Q: What surface does the binder cover? The target is from a bacterial dihydrolipoamide succinyltransferase, the E2 component of the 2-oxoglutarate dehydrogenase complex, and the binder is a nanobody.

Target: MKIKLKLPRYGMNMEEATIVKWHKQPGDAIKEGDPLYEMETEKVTQVVEAPGDGTMIEILVEEDGIAEVGQAVCVVESA

Starting binder: EVQLVESGGGLVQTGGSLRLSCTASGSIFRFFFMGWYRQVPGTQYELVAGISIDGIAEYEDSVKGRFTISRDNAKNTLYLQMNSLKPEDTGMYYCAGTDRYYGDESWGQGTQVTVSS

A model of the two together, with the target as the first chain:
């Protein structure tokens, strides 16, 4: 089942974040809790972890790209 | 799916206090961010207080010094202590959380706060 993962809100005034690093590339296996990407907000960089086992399918927002809160940033296929 | 249920609303006079509770049906660590929104029907929702998964609290300017957000991790419960209440604080208060994995928001059904002059 393919699932779009959305950029989560981390702070009250957060409207967007920059994707500064992808830890998984299309085709990579994913285990629950693996780091998927790092997002940079105004003052912190936060690691977003995988919700479960699966496969990275597609990156929708590339490194150094800006995503809004709630915007889909990648597609994964769940195991 | 984590469900959120608010309680603690009511009618109070200006200058009074209320404590809102929001109990989650599962671990609150599912949420990167939890917050309290308020709305007078027909207006926009206003995020008045929020707390990150790391425990960092933030407040809208109009409630700073009067409202305190907190949580009891063992009880999976978020609180909003509201002091020095004003008539402009009247509204429906919603607890909401942003799923740390999927990025979707979960909202409770709301609890009414009415501050009389």
């Amino acid at each position: 089942m393919k699932i779009k993962l959305k950029l989560p809100r981390y702070g009250m005034n957060m409207e967007e974040a920059t994707i500064v690093k992808w830890h998984k590339q299309p085709g990579d296996a994913i285990k629950e809790g693996d780091p998927l990407y790092e997002m940079e907000t105004e003052k912190v960089t936060q690691v977003v972890e995988a919700p479960g086992d699966g496969t990275m399918i597609e990156i929708l927002v590339e490194e150094d790209g800006i995503a809004e809160v709630g915007q889909a940033v990648c597609v994964v296929e769940s195991a | 799916e984590v469900q959120l249920v608010e309680s603690g609303g009511g009618l109070v006079q200006t200058g009074g206090s209320l404590r809102l509770s929001c109990t989650a049906s599962g671990s609150i660590f599912r949420f990167f961010f939890m917050g309290w929104y308020r709305q007078v029907p027909g207006t926009q929702y206003e995020l008045v207080a929020g707390i990150s998964i790391d425990g960092i609290a933030e407040y809208e300017d109009s409630v700073k010094g009067r409202f305190t957000i907190s949580r009891d991790n063992a009880k999976n419960t978020l609180y909003l202590q509201m002091n020095s209440l004003k008539p402009e604080d009247t509204g429906m208060y919603y607890c909401a959380g942003t799923d740390r994995y999927y990025g979707d928001e979960s909202w409770g059904q709301g609890t009414q706060v009415t501050v009389s002059s």

A: It covers the target's first strand, the loop from Pro8 to Met12 that follows it, and a neighbouring stretch from Gln46 to Pro51. The binder's CDR1 and CDR2 gather around the loop, while CDR3 reaches along the strand. Numbering runs sequentially along each chain, not by an antibody scheme. All structures and binding effects here are computational predictions, with no experimental measurements behind them.

Q: Each candidate is compared with the reference, the best design so far. How would editing the binder's Tyr101 to Phe change the interaction? This CDR3 tyrosine rests on the target's Glu49 and Pro51.

A: The predicted interaction likely wouldn't change, so the starting design remains the reference. Phe lies against the target's Ala50 and Pro51. It keeps the ring and drops the hydroxyl, which suggests the hydroxyl contributes little.

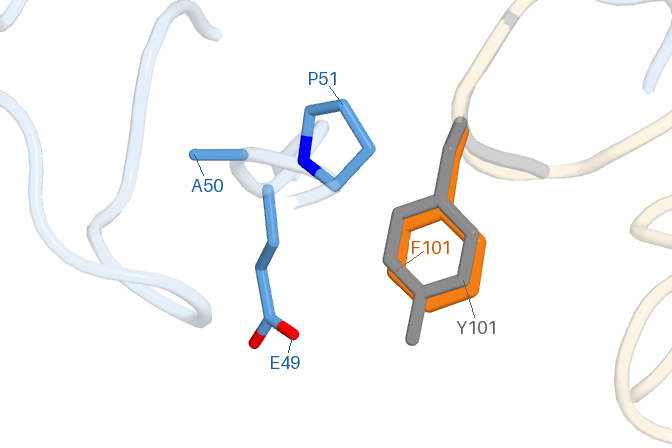
Binder Tyr101 to Phe, with the old side chain in gray, the new one in orange, and target Glu49, Ala50 and Pro51 in blue. These views use one predicted model apiece and draw its polar contacts as dashes; the discussion ignores those that don't recur across predictions.

Q: With that same Tyr101 edited to Gly, would the binder hold the target more firmly?

A: Yes, far more firmly in the prediction, and this candidate becomes the reference. Gly101 only grazes the target's Leu5, Lys6, Val48, Glu49 and Pro51, so added contact does not explain the gain. Since Tyr and Phe fare alike, a ring here may hinder CDR3 from settling, or glycine may allow a more suitable backbone turn.

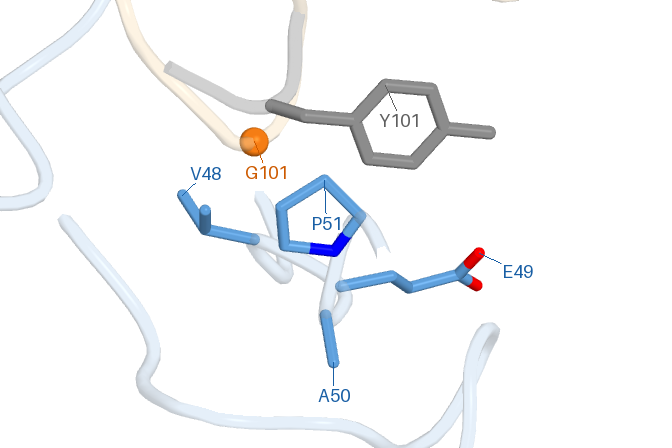
Binder Tyr101 to Gly, near target Val48, Glu49, Ala50 and Pro51.

Q: Evaluate Gly103 to His, at a CDR3 position that lightly brushes the target's Lys6 and Pro8: better binder, worse binder, or equivalent?

A: A much worse predicted binder. The candidate has no reliable placement on the target, so its contacts cannot be read. There may be no room for a side chain, or the loop may need glycine's flexibility.

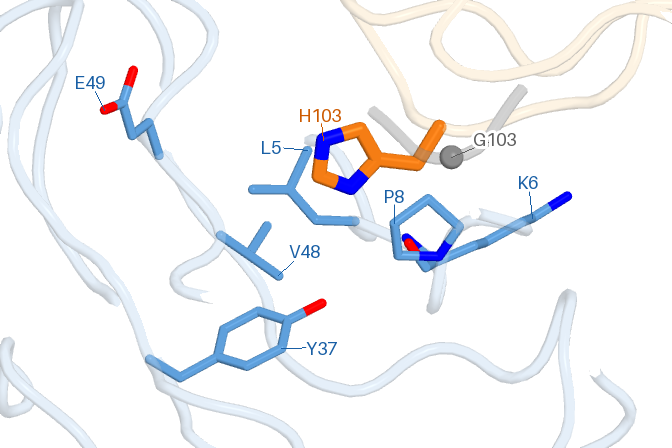
Binder Gly103 to His, with target Leu5, Lys6, Pro8, Tyr37, Val48 and Glu49.

Q: How would binding shift if the binder took on Phe32 to Trp? In the reference, this CDR1 ring sits against the target's Pro8, Tyr10, Met39 and Val48.

A: It is predicted to weaken. Trp keeps those partners and also reaches the target's Gln46 and Val47. Touching more is not necessarily fitting better: the larger ring probably sits less comfortably in a hydrophobic patch that Phe already fills.

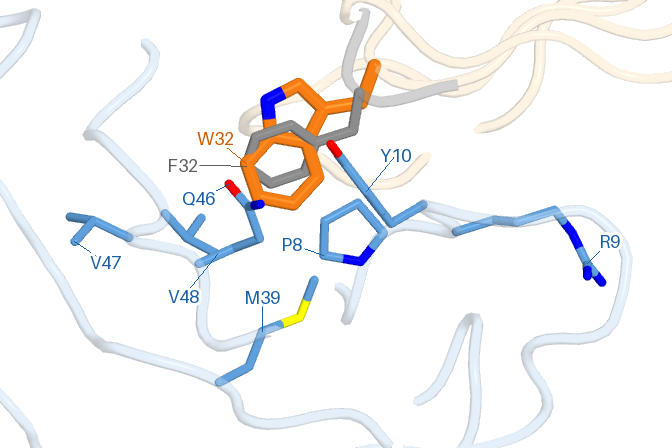
Binder Phe32 to Trp, among target Pro8, Tyr10, Met39, Gln46, Val47 and Val48.

Q: The binder's Arg100, in CDR3, makes only glancing contact with the target's Pro8, Val48 and Glu49. How would Arg100 to Asn change the interaction?

A: The model has it weakening sharply. Asn skims the same residues, so the contacts leave the loss unexplained. Arginine might offer a longer-range attraction to the target's Glu49, or help shape CDR3.

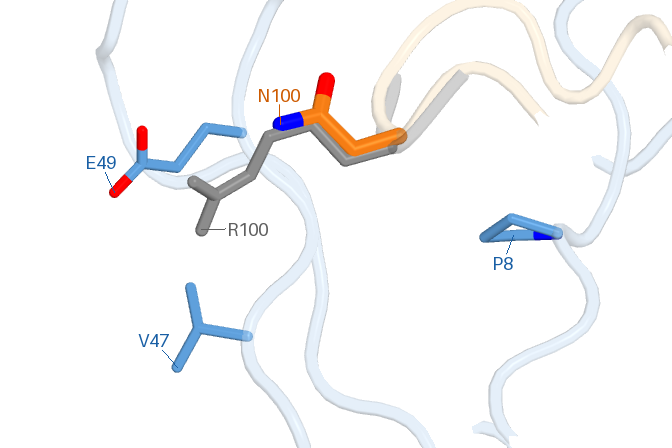
Binder Arg100 to Asn, near target Pro8, Val47 and Glu49.

Q: Would Thr98 to Leu give the binder a firmer hold? This CDR3 threonine lies against the target's Pro8 and Arg9.

A: No, the computed hold is far weaker. Leu touches Pro8 but no longer Arg9, and the binder's Ser52 loses its contact with the target's Tyr10. A larger, nonpolar side chain may push the target's loop out of its seat.

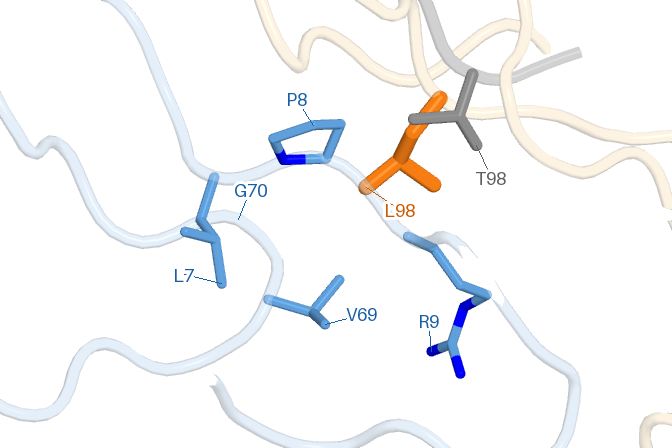
Binder Thr98 to Leu, with target Leu7, Pro8, Arg9, Val69 and Gly70.

Q: In CDR3, Tyr102 covers the target's Ile3, Leu5 and Pro51, and its backbone hydrogen-bonds to the backbone of the target's Lys6. Is Tyr102 to His better, worse, or equivalent?

A: Worse, by prediction. His keeps the backbone bond and the contact with Pro51 but gives up Ile3 and Leu5. The smaller, more polar ring seems a poorer cover for these hydrophobic side chains.

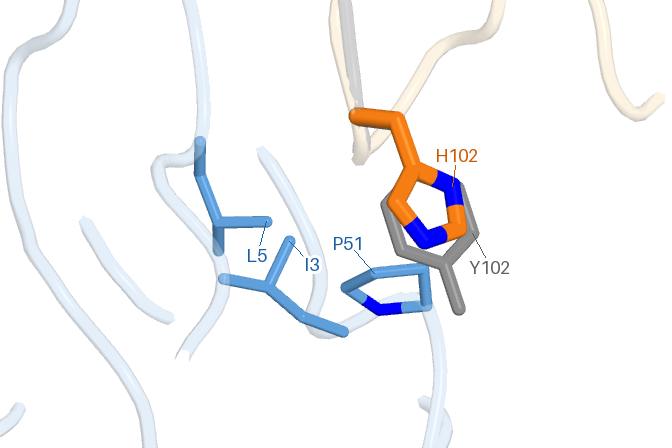
Binder Tyr102 to His, beside target Ile3, Leu5 and Pro51.

Q: Glu58 in CDR2 leans on the target's Met12 and hydrogen-bonds to its backbone. How would binding shift with Glu58 to Met?

A: It would likely weaken, according to the model. The new side chain lies along the target's Gly11 and Met12, but the hydrogen bond is gone. An exposed backbone NH is well served by a carboxylate, and nonpolar contact apparently does not make up for it.

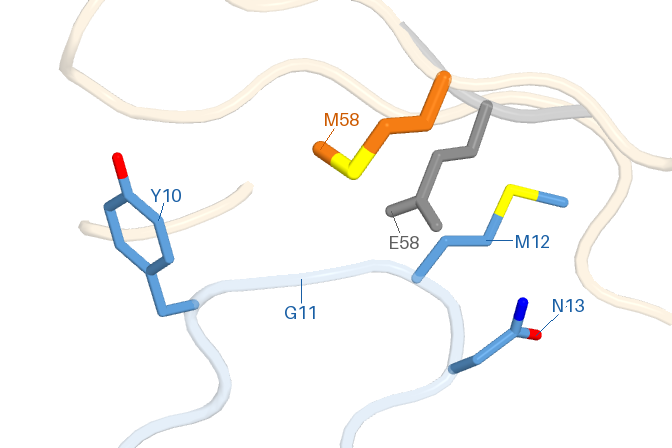
Binder Glu58 to Met, along target Tyr10, Gly11, Met12 and Asn13.

Q: How would Asp54 to Tyr change the interaction? This CDR2 aspartate forms a hydrogen bond with the target's Tyr10.

A: No real change is expected, and the reference stays. The new tyrosine bonds to the target's Gln46 instead, while the binder's Ser52 comes off Tyr10. The new bond may offset the losses, or these contacts may simply matter little.

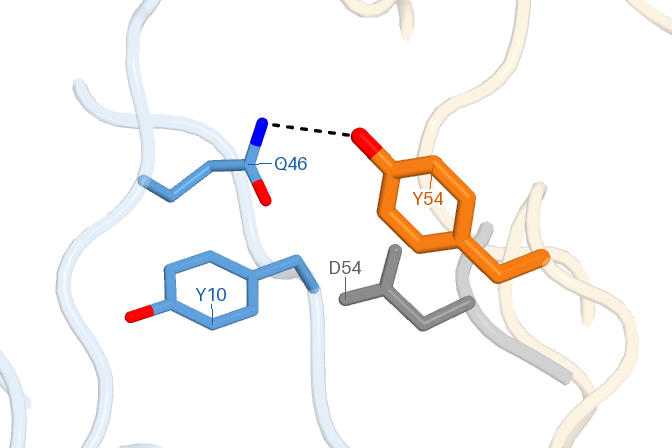
Binder Asp54 to Tyr, with target Tyr10 and Gln46.

Q: Back at the binder's Gly103, which just brushes the target's Lys6 and Pro8, would an edit to Ala make the hold firmer?

A: No, it is predicted to be much less firm. As with His, the model cannot place the binder with confidence. Even a methyl group appears to be too much, which points to a very close approach or a backbone shape that favors glycine.

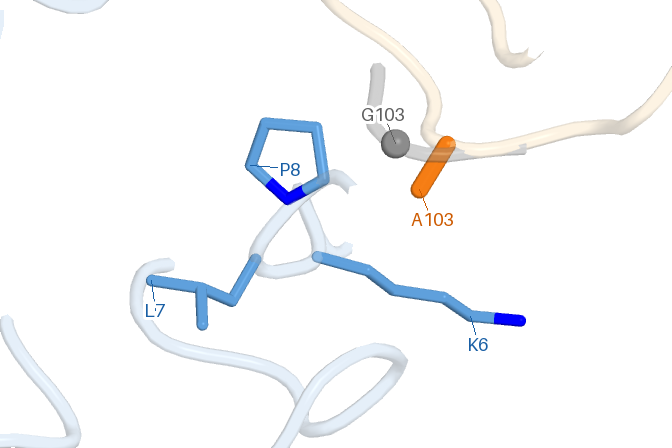
Binder Gly103 to Ala, next to target Lys6, Leu7 and Pro8.

Q: Evaluate Ser52 to Thr, where the CDR2 serine rests against the target's Tyr10.

A: An equivalent binder in the prediction, so the edit is not kept. Thr rests on Tyr10 too, and its extra methyl group seems to fit without adding anything useful.

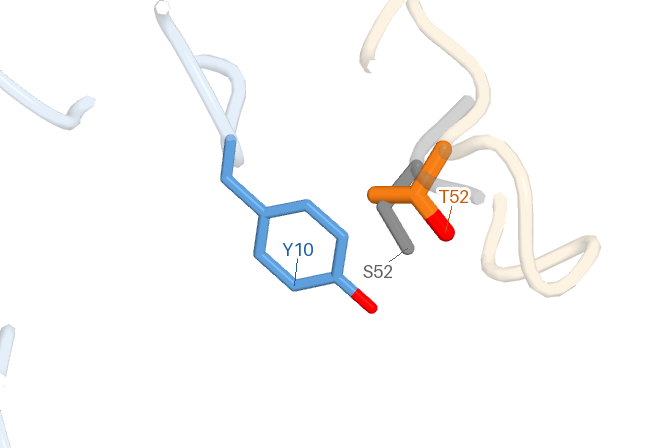
Binder Ser52 to Thr, beside target Tyr10.

Q: The binder's Phe33, in CDR1, spans the target's Arg9, Tyr10, Gly11 and Met12. What happens to binding with Phe33 to Val?

A: Predicted binding falls steeply, and no dependable arrangement of the complex emerges. A broad, flat ring can lie along a loop, especially where a glycine leaves the backbone open. Valine is hydrophobic too, but probably too short to cover that stretch.

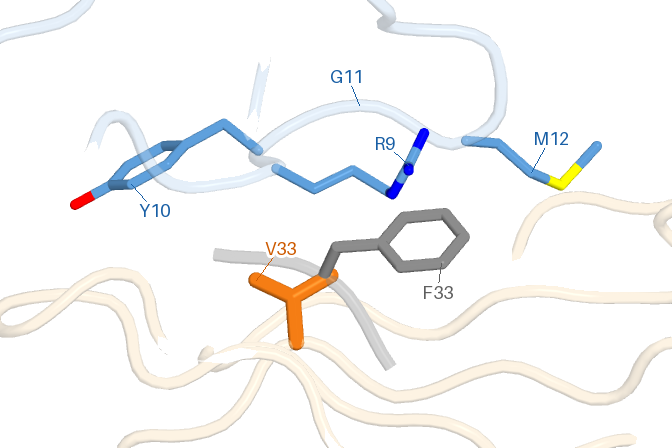
Binder Phe33 to Val, with target Arg9, Tyr10, Gly11 and Met12.

Q: How would Phe32 to Asp change the interaction, given the binder ring's contacts with the target's Pro8, Tyr10, Met39 and Val48?

A: It would greatly weaken the modelled interaction. Asp touches and hydrogen-bonds to Tyr10 but leaves the other three. Elsewhere, the binder's Ser52 and Asp54 lose the target's Tyr10 and its Thr98 loses Arg9, although its Asp104 gains contact with Lys6. A small, charged group probably leaves the hydrophobic patch unfilled and unsettles its neighbours. Together with Trp, this suggests that both size and nonpolar character matter.

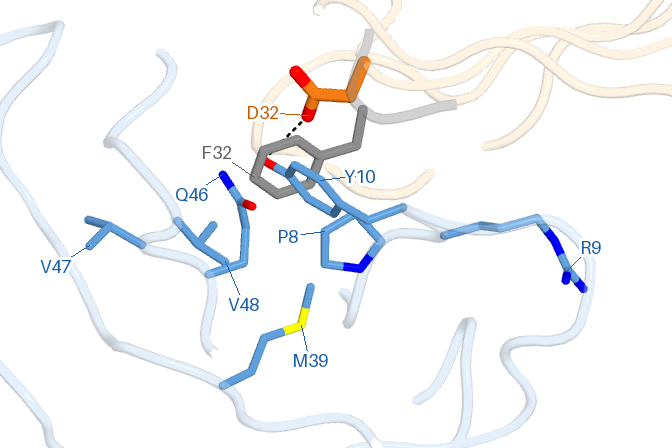
Binder Phe32 to Asp, among target Pro8, Tyr10, Met39, Gln46, Val47 and Val48.

Q: If Thr98, against the target's Pro8 and Arg9, is edited to Asp, does the binder hold on more firmly?

A: No, far less firmly in the model. Asp keeps contact with Arg9, but forms no salt bridge and loses Pro8. An arginine nearby does not guarantee a home for an acid, and the charge may be costly to bury in so close a space.

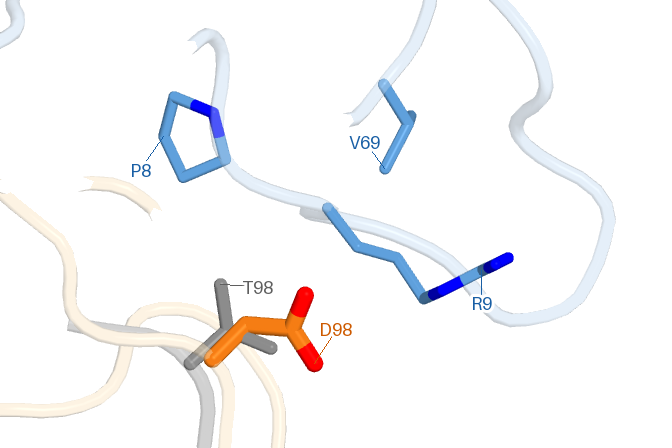
Binder Thr98 to Asp, near target Pro8, Arg9 and Val69.

Q: And Thr98 to Ser, starting from the same contacts with Pro8 and Arg9: better, worse, or equivalent?

A: A better predicted binder, and it becomes the reference, carrying both Gly101 and Ser98. Ser gives up Pro8 but stays against the target's Arg9 and gains a hydrogen bond to its backbone. Without the methyl group, the hydroxyl can presumably turn toward that backbone. A tight site that prefers a small, neutral, polar group would also account for Leu and Asp.

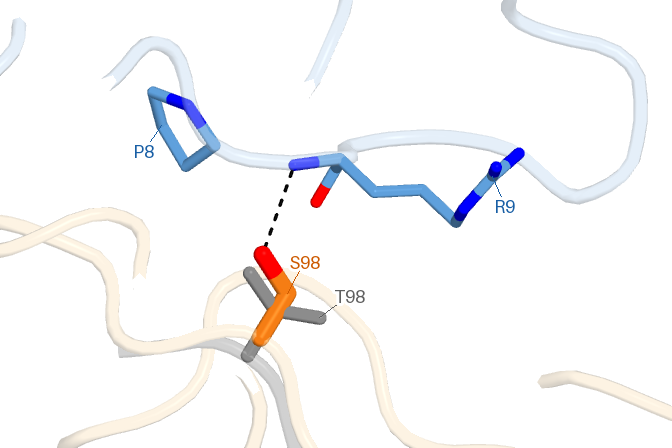
Binder Thr98 to Ser, beside target Pro8 and Arg9.

Q: In this reference, the binder's Ser52 has only a faint contact with the target's Tyr10. How would binding shift with Ser52 to Gly?

A: It would probably not shift, going by the prediction, and Ser stays. Gly is just as marginal against Tyr10, and the binder's Asp54 loses its hydrogen bond to that residue. With Thr also neutral, position 52 looks tolerant of small residues, and the Asp54 bond looks dispensable.

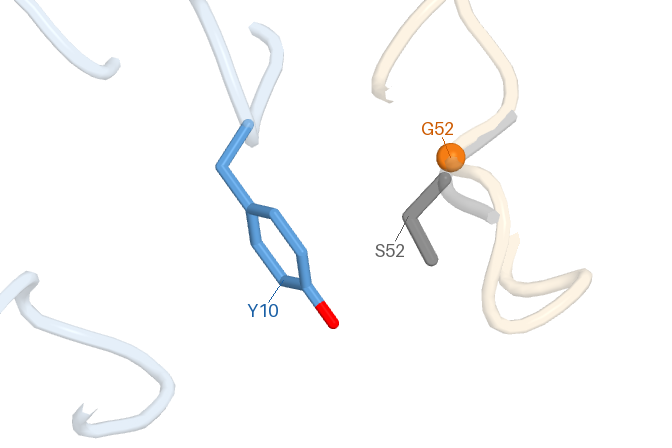
Binder Ser52 to Gly, near target Tyr10.

Q: The binder's Gly103 now skims the target's Lys6, Leu7 and Pro8. How would Gly103 to Asp change the interaction?

A: It is predicted to weaken it severely, again with no trustworthy placement of the binder. The nearby lysine evidently does not rescue an acid. His, Ala and Asp differ widely in chemistry, so the likely problem is having a side chain at all.

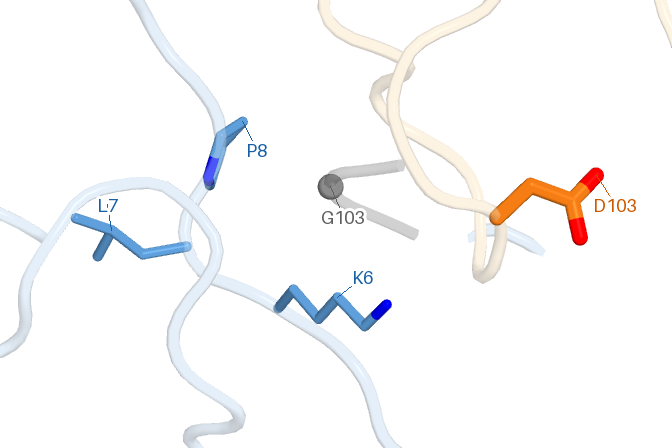
Binder Gly103 to Asp, laid onto the earlier design's pose, with target Lys6, Leu7 and Pro8.

Q: The binder's Ser98 touches the target's Arg9 and bonds to its backbone. Would Ser98 to Gln give a firmer hold?

A: No, the expected hold is much weaker. Gln still makes a hydrogen bond to that backbone, but no longer nestles against Arg9. The bond alone is therefore unlikely to be enough, and the longer side chain probably crowds the site, as Leu may.

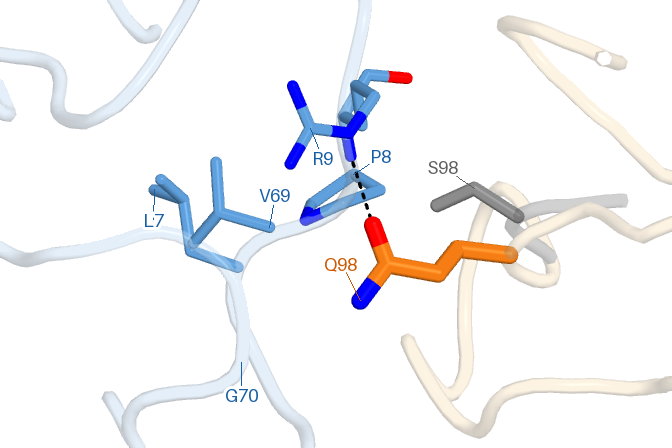
Binder Ser98 to Gln, with target Leu7, Pro8, Arg9, Val69 and Gly70.

Q: Evaluate Asp104 to Thr, where the CDR3 aspartate forms a salt bridge with the target's Lys6.

A: Equivalent, as computed, so the reference keeps Asp. Thr loses the salt bridge and hardly reaches Lys6. Charge pairs exposed to water often add little, which may be the case here.

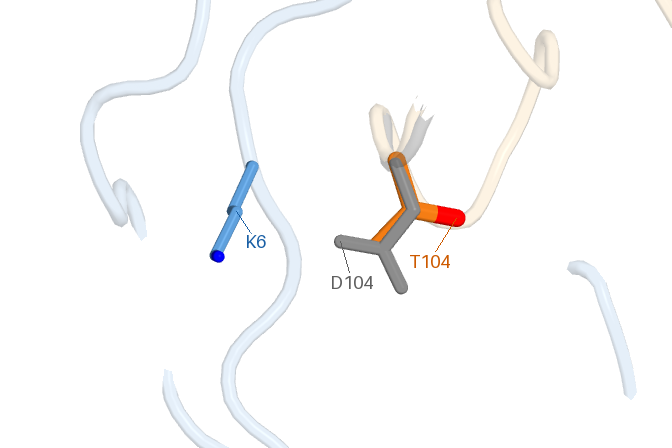
Binder Asp104 to Thr, beside target Lys6.

Q: Which design comes out best overall?

A: The one with Tyr101 to Gly and Thr98 to Ser. It is predicted to bind far better than the starting design, with a confidently modelled interface.

Final binder: EVQLVESGGGLVQTGGSLRLSCTASGSIFRFFFMGWYRQVPGTQYELVAGISIDGIAEYEDSVKGRFTISRDNAKNTLYLQMNSLKPEDTGMYYCAGSDRGYGDESWGQGTQVTVSS

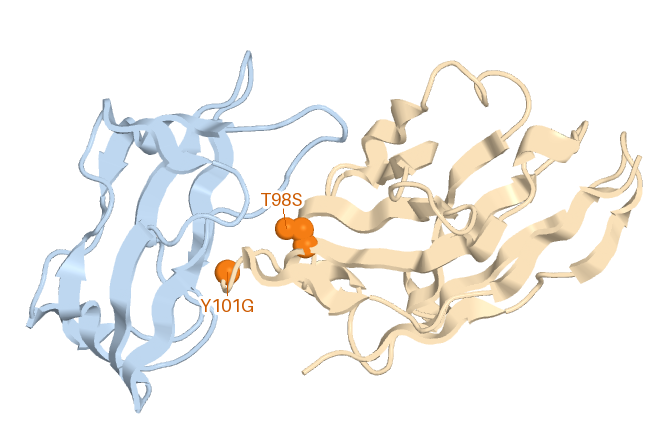
The whole final complex, with the target in pale blue, the binder in pale orange, and the side chains that differ from the start as orange spheres.

Q: What does this target want from a binder?

A: The predictions favor aromatic rings of the right size at three binder positions. Phe32 fills the patch formed by the target's Pro8, Tyr10, Met39 and Val48, and Phe33 lies along its loop from Arg9 to Met12. Tyr102 covers the target's Ile3, Leu5 and Pro51 while pairing with the backbone of Lys6.

They also favor polar groups that meet the target's backbone: a small hydroxyl from the binder's Ser98 at Arg9, and a carboxylate from its Glu58 at Met12. The framework's Leu47 touches that methionine too, but is untested. In CDR3, glycine is preferred at 101 and 103, and Arg over Asn at 100 despite its slight contact. Binder positions 52, 54 and 104 tolerate the edits tried.

The predictions argue against a side chain at 103, a ring at 101, and larger or acidic residues at 98. They likewise discourage shrinking the rings at 32, 33 or 102, enlarging the one at 32, or trading the hydrogen bond at 58 for nonpolar contact.